Client: How does a minibinder grip a site that combines oily, flexible methionines with a strand edge whose backbone needs hydrogen bonds? The target is nascent polypeptide-associated complex protein from Thermococcus kodakarensis.

Its sequence is: MMGMNPRQMKKLMKQLGIKMEELEGVEEVVLRMKGKEIILKEPAVTVMVVQGEKTYQIIPGSEEVREVLEISEDDIKLVMEQAGVDYDTAKKALEEAKGDLAEAILKLTEG

The starting binder is: PPPPTYIIFVPPAGIIKARRLPDGRFEIEPESEEVRRKVSDRELEIIKLVAEYLYDRYLRRLAQ

Co-folded model of the target and the binder:
């Protein structure tokens, strides 16, 4: 499908009742997702209002992706069983071991 | 700094990247298959058009 030029697109959006405005002064945007964070620095942020709903568009200046540790319930239960500790203790040990089951169990049972 | 290669859209369905191709068109990359299933083909076409508009505007402002 052939794209519209910028003037045609702006006219179409106005005819559809779409309002767009820039969100000034944004220094960063953080997208917190399952298993990762995406950090968008010095972004250009636009807000569109369509039928009363706001949506956001972000053009990042730069991007940083951080993996966020996800610890499964099965792993926590295994550590609880093997090390004889409660849920919170097992979870904290796994977090400190960055998901390494053997390391977490060893630290809790110190031989 | 080099211009960015994508625009992130945050519609109700979830996060969608619109990545700029060398020829200037945008390729749509939904964050997950679940997000893709929630977005109609019509919405994807609108996202492509909006991405072209926003990127062109962004580049013009950088040149100032």
């Amino acid at each position: 499908m052939m794209g519209m030029n910028p003037r045609q697109m702006k006219k179409l959006m106005k005819q559809l009742g779409i309002k767009m405005e820039e969100l000034e002064g944004v220094e960063e945007v953080v997208l917190r997702m399952k298993g990762k964070e995406i950090i968008l620095k010095e972004p250009a942020v636009t807000v569109m209002v369509v039928q009363g709903e706001k949506t956001y568009q972000i053009i990042p200046g730069s991007e940083e992706v951080r993996e966020v540790l996800e610890i499964s319930e099965d792993d926590i239960k295994l550590v609880m069983e093997q090390a004889g500790v409660d849920y919170d203790t097992a979870k904290k040990a796994l977090e400190e071991a960055k998901g390494d089951l053997a390391e977490a169990i060893l630290k809790l049972t110190e031989g | 700094p080099p211009p960015p290669t994508y625009i992130i859209f945050v519609p109700p369905a979830g996060i969608i990247k619109a990545r700029r191709l060398p020829d200037g068109r945008f390729e749509i990359e939904p964050e997950s298959e679940e997000v893709r299933r929630k977005v109609s083909d019509r919405e994807l076409e609108i996202i492509k058009l909006v991405a072209e508009y926003l990127y062109d505007r962004y580049l013009r402002r950088l040149a100032q």

Consultant: The binder pairs its first strand with that edge and lays its second helix against the methionines. All structures and outcomes here come from a predictive model, not from experiment. Each candidate is made from, and compared with, the best design so far, called the template.

Client: Take P to M at position 1, in a binder loop with no steady target contact.

Consultant: It ranks about level, so the template stays. Methionine finds no lasting partner either.

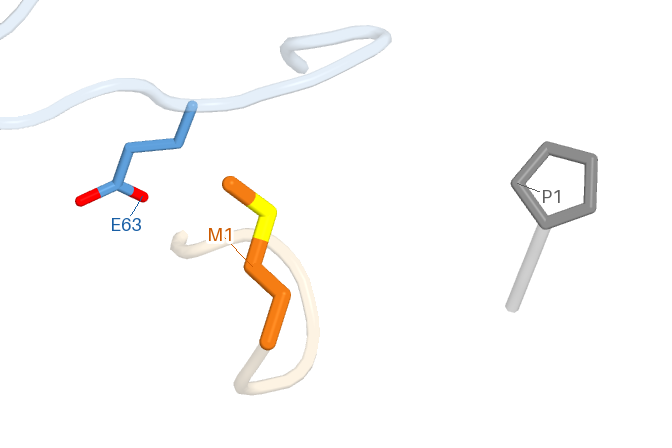
P to M at position 1 with target E63, showing the old side chain gray, the new orange and the target blue. These views use one predicted model apiece and draw its polar contacts as dashes; some don't hold up in repeat predictions, and the text doesn't count them.

Client: What about I to Y at position 15, R to K at 37 and L to P at 49? I15 grazes target L31, R37 has no steady partner, and L49 meets target M9.

Consultant: That ranks lower, with no reliable pose. Proline may disrupt the second helix, though its effect isn't isolated.

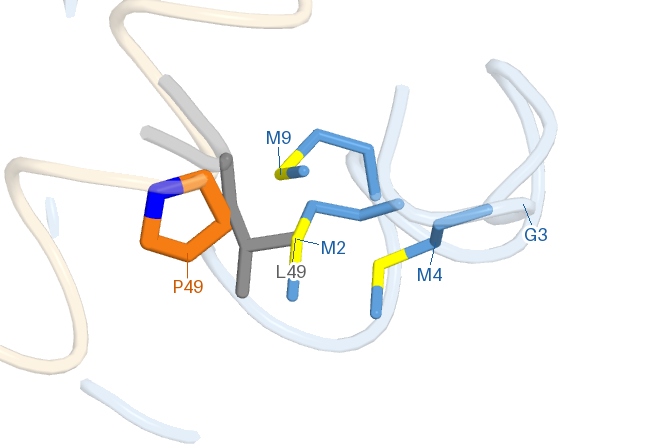
L to P at position 49, with target M2, M4 and M9.

Client: Try Y to F at position 6, I to F at 15 and R to Y at 57. Y6 hydrogen-bonds to target E63, I15 grazes target L31, and R57 bonds with target E22 and T46.

Consultant: Predicted affinity decreases, and the placement is uncertain. Removing polar links could contribute.

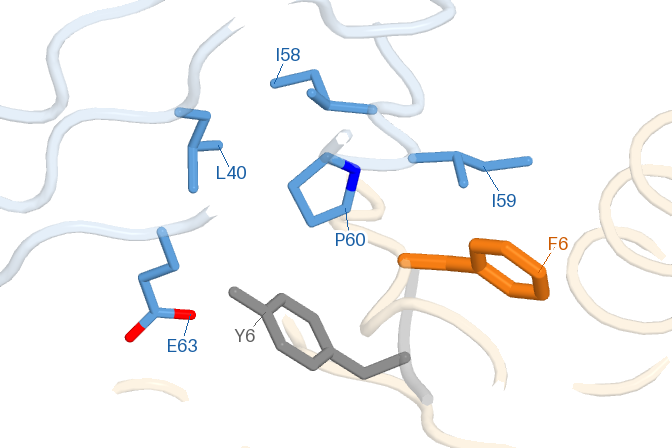
Y to F at position 6, overlaid on the template's pose, with target P60 and E63.

Client: And Y to F at position 53 with L to Y at 54? These helix neighbours touch target P6, M9, M13 and M20, and target M20, T46 and Q57, respectively.

Consultant: This better predicted binder becomes the template. F53 keeps target P6 and M9, while Y54 retains leucine's partners. Phenylalanine may suit the oily patch and tyrosine the partly polar one, but neither earns separate credit.

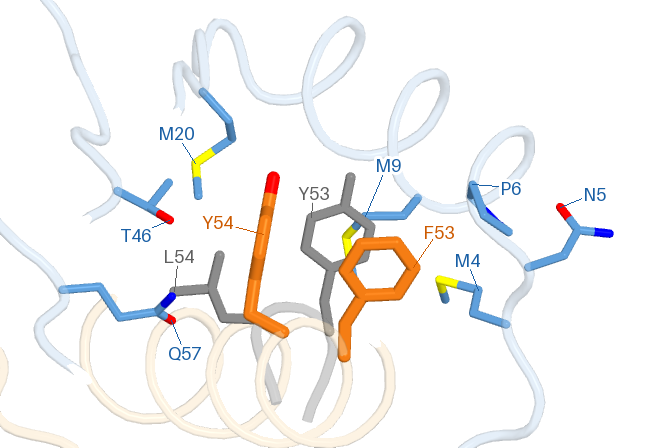
Y to F at position 53 and L to Y at 54, with target P6, M9, M20 and Q57.

Client: Consider V to I at position 35, off the interface, and F to V at 53, against target P6 and M9.

Consultant: It is far inferior by the score, with no dependable pose. Valine may be too small to replace the ring.

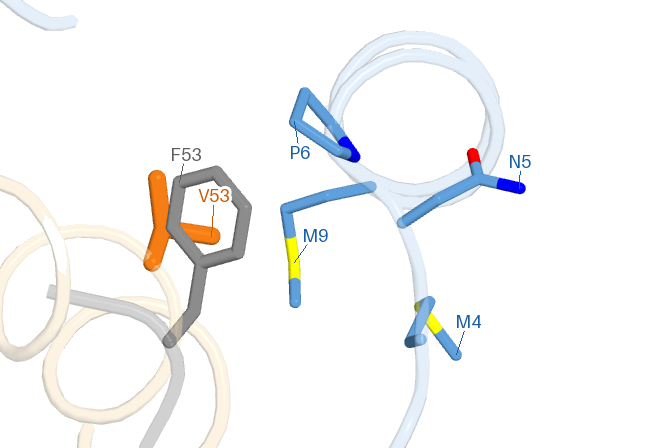
F to V at position 53, with target P6 and M9.

Client: What of P to L at position 11, where the first strand meets target T55?

Consultant: Predicted affinity increases, and the template adopts it. Leucine touches the same T55, so contacts don't explain the gain; perhaps its backbone suits a strand better.

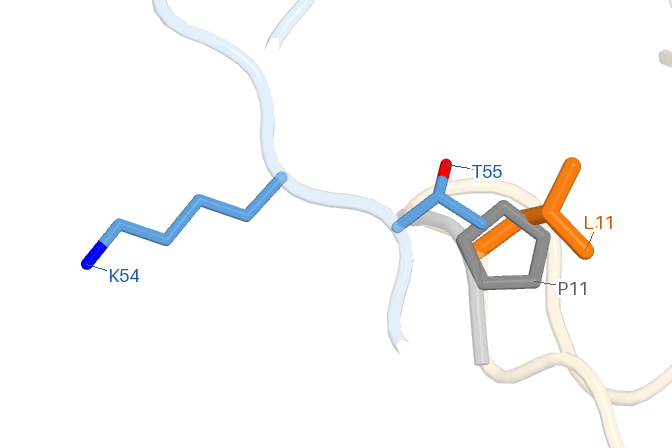
P to L at position 11, with target K54 and T55.

Client: Now V to F at position 10, E to V at 43 and F to V at 53? V10 pairs with target Y56, E43 lacks steady contacts, and F53 now covers target M4, N5, P6 and M9.

Consultant: That ranks far lower. F10 adds packing against target L31, Y56 and I58, but V53 keeps only target M9, a loss that may dominate.

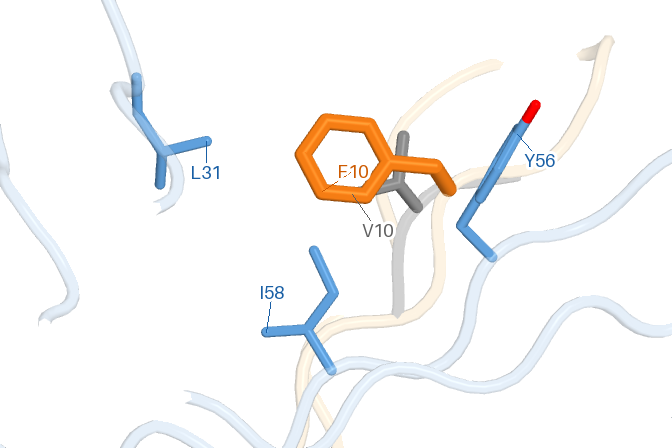
V to F at position 10, with target L31, Y56 and I58.

Client: Suppose F to V at position 53, on that same patch, accompanies R to E at 57, which touches target P6 and salt-bridges target E22.

Consultant: It is a much poorer predicted binder. V53 reaches only target M9, and the salt bridge disappears. Either loss could matter.

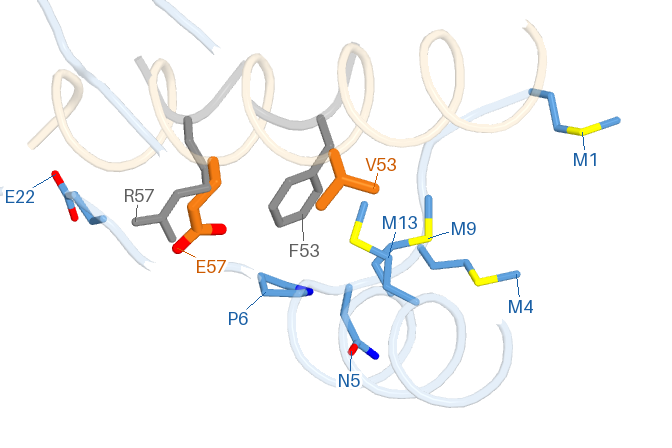
F to V at position 53 and R to E at 57, with target P6, M9 and E22.

Client: And F to V at position 53 alone, where the ring covers target M4, N5, P6 and M9?

Consultant: Predicted affinity decreases sharply. Valine touches target M9 and M13 but abandons M4, N5 and P6. This edit suffices for the damage, probably because so short a side chain cannot span the patch.

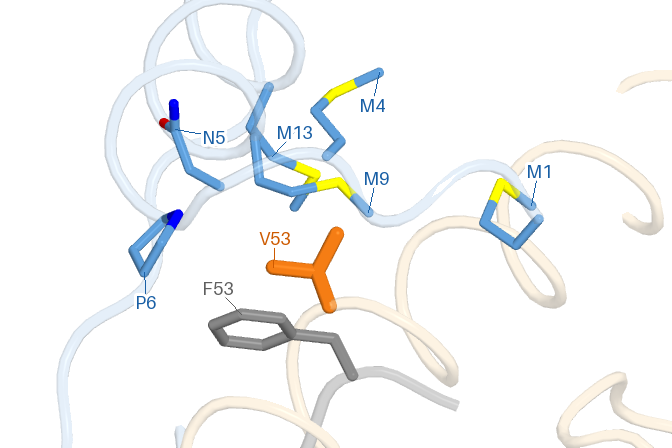
F to V at position 53, with target M4, P6, M9 and M13.

Client: Take Y to Q at position 6, F to D at 9 and D to T at 56. Y6 contacts target P60 and E63, F9 meets target M48 and Q57, and D56 brushes target M1.

Consultant: The candidate ranks far lower, without a trustworthy pose. Losing two strand rings and placing charge beside methionine are plausible causes.

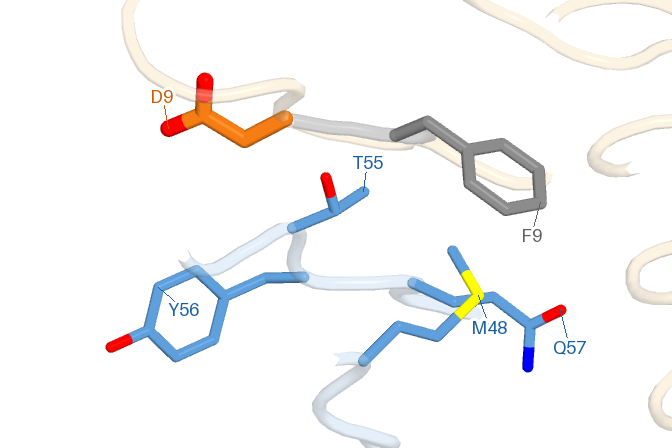
F to D at position 9, overlaid on the template's pose, with target M48 and Q57.

Client: What about just V to F at position 10, paired with target Y56, and F to V at 53, on the methionine patch?

Consultant: It is far inferior by the score, and no clear pose emerges. The added ring apparently cannot compensate for V53.

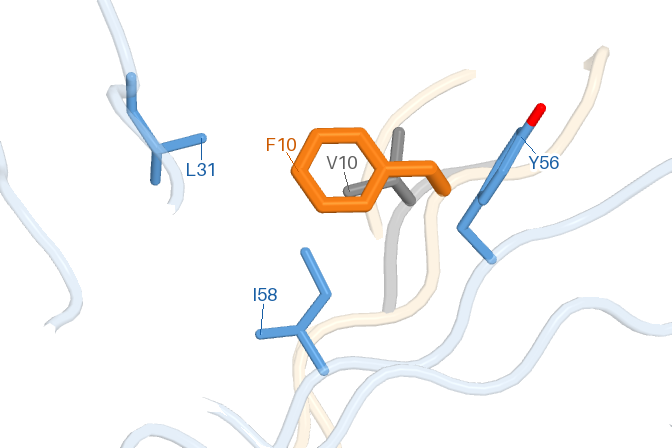
V to F at position 10, with target L31, Y56 and I58.

Client: Try T to D at position 5, F to Y at 9 and R to E at 57. T5 has no steady partner, F9 meets target M48 and Q57, and R57 bridges to target E22.

Consultant: It ranks higher, and all three edits enter the template. Y9 adds contact with target T55 and a hydrogen bond to target Q57. E57 keeps target P6 without the bridge. The new hydroxyl may drive the gain, though it isn't isolated.

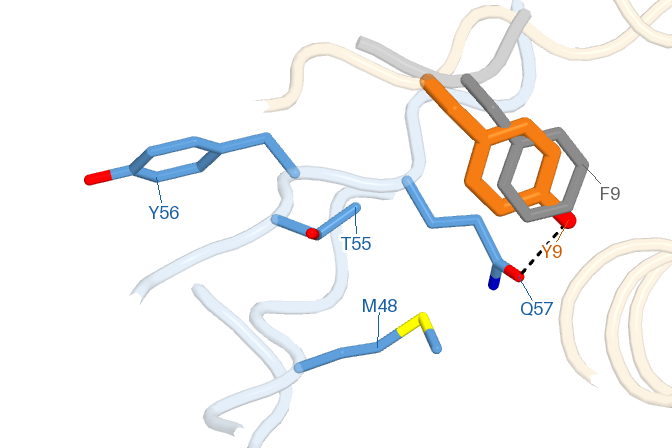
F to Y at position 9, with target M48, T55 and Q57.

Client: How about P to Y at position 12, a loop residue against target E53, with F to I at binder position 53, on the methionine patch?

Consultant: That is a poorer predicted binder. Y12 only skims target E53, and isoleucine loses target M4, N5 and P6. Both may weaken packing.

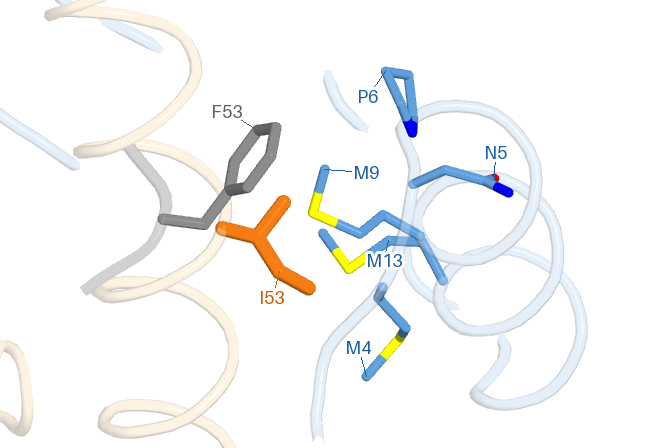
F to I at position 53, with target M4, P6, M9 and M13.

Client: And F to I at position 53 with P to V at 4 and Y to L at 58? P4 touches target P60 and S62; Y58 touches target I59.

Consultant: Predicted affinity is about unchanged, so the template stays. The pose shifts: I53 reaches target M1, M4 and M9, while V4 and L58 meet target I59. That rearrangement may accommodate isoleucine.

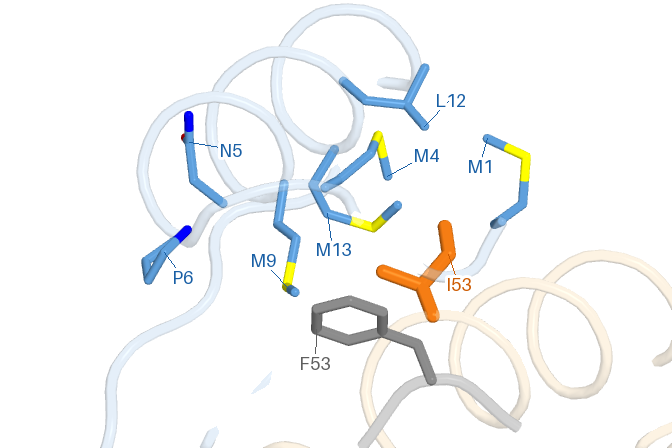
F to I at position 53, with target M1, M4 and M9.

Client: Consider P to A at position 4, I to L at 7 and L to F at 49. Their target partners are P60 and S62, then I59, then M2 and M9.

Consultant: It roughly ties and isn't kept. F49 adds target L12 and M13, but A4 loses target S62 and other contacts slip, so gains and losses may cancel.

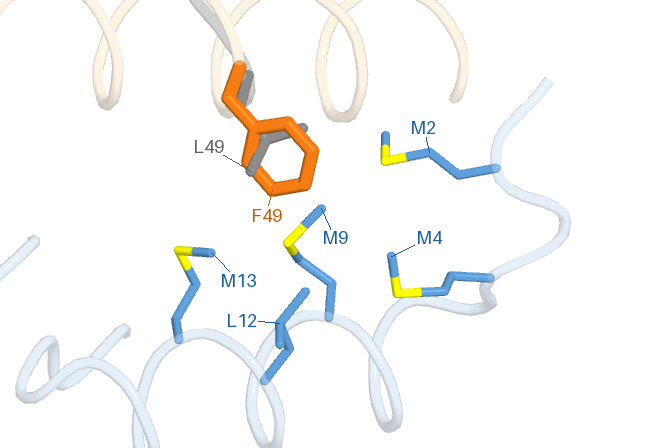
L to F at position 49, with target M2, M9, L12 and M13.

Client: Take Y to F at position 9 and P to Q at 12. Y9 lies against target M48 and T55 and hydrogen-bonds to target Q57; P12 meets target E53.

Consultant: Predicted affinity decreases. F9 keeps only target Q57, without the bond, and Q12 has no steady partner. That fits a useful hydroxyl, though either edit could be responsible.

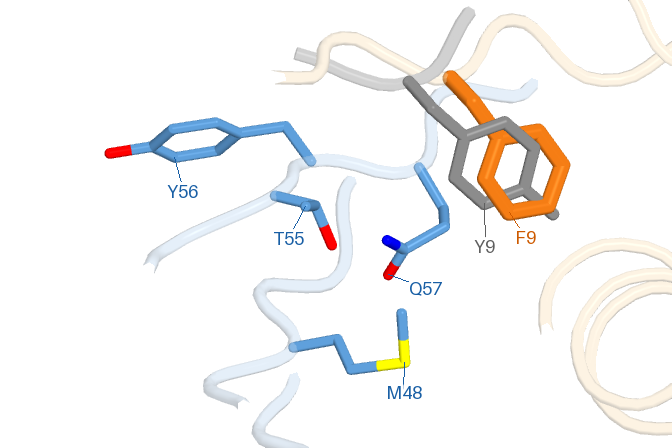
Y to F at position 9, with target M48, T55 and Q57.

Client: What of R to F at position 42, which hydrogen-bonds to target L16's backbone, and I to V at 46, against target I18?

Consultant: The ranking hardly moves, and the template stands. Both new residues touch target I18, perhaps trading the bond for comparable packing.

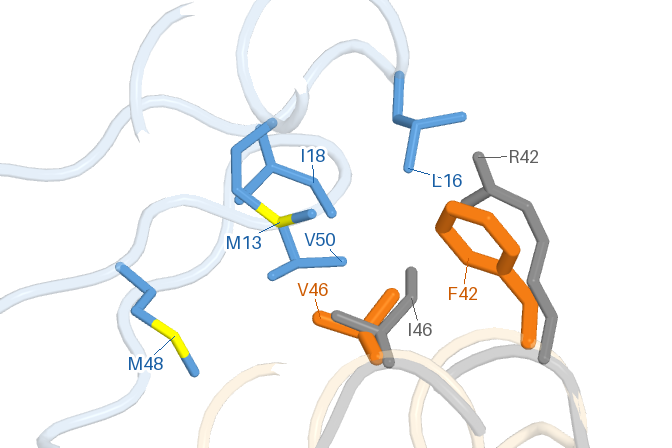
R to F at position 42 and I to V at 46, with target L16 and I18.

Client: And A to Q at position 51, where the second helix brushes target Q57?

Consultant: It ranks lower. Glutamine also just brushes Q57, so its own contacts don't explain the drop. Its bulk may disturb binder Y9, which loses target T55.

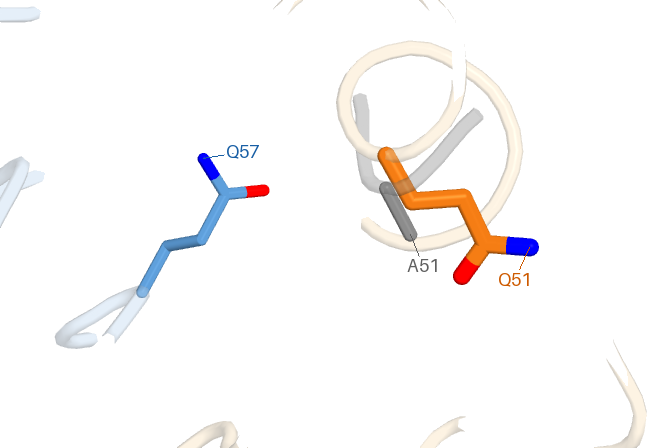
A to Q at position 51, with target Q57.

Client: Which design is best overall?

Consultant: The template carrying D5, Y9, L11, F53, Y54 and E57. It ranks far higher than the start, with a confidently predicted interface.

Its sequence is: PPPPDYIIYVLPAGIIKARRLPDGRFEIEPESEEVRRKVSDRELEIIKLVAEFYYDEYLRRLAQ

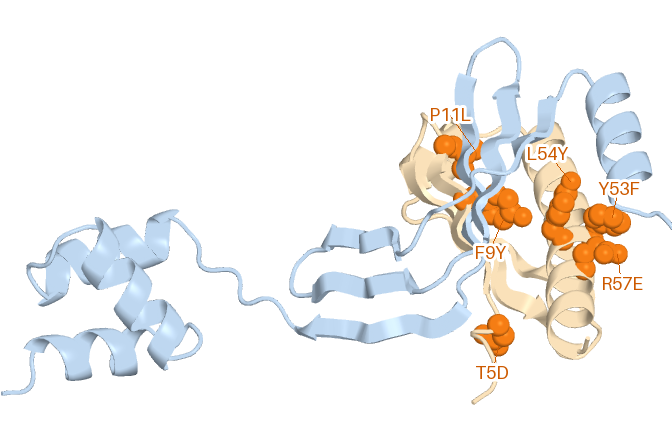
The final complex, with the target pale blue, the binder pale orange and side chains that differ from the start as orange spheres.

Client: So what does this target want from a binder?

Consultant: The predictions favor a strand whose I8 and V10 backbones pair with target I58 and Y56, with leucine at position 11. Tyrosines at 6 and 9 combine packing with hydrogen bonds to target E63 and Q57. On the helix, they favor oily side chains at 46, 49 and 50, phenylalanine at 53 across target M4, N5, P6 and M9, and tyrosine at 54 against target M20 and Q57. The salt bridge from binder position 57 appears dispensable. They argue against valine at 53 and glutamine at 51 and, less certainly, against proline at 49 and aspartate at 9.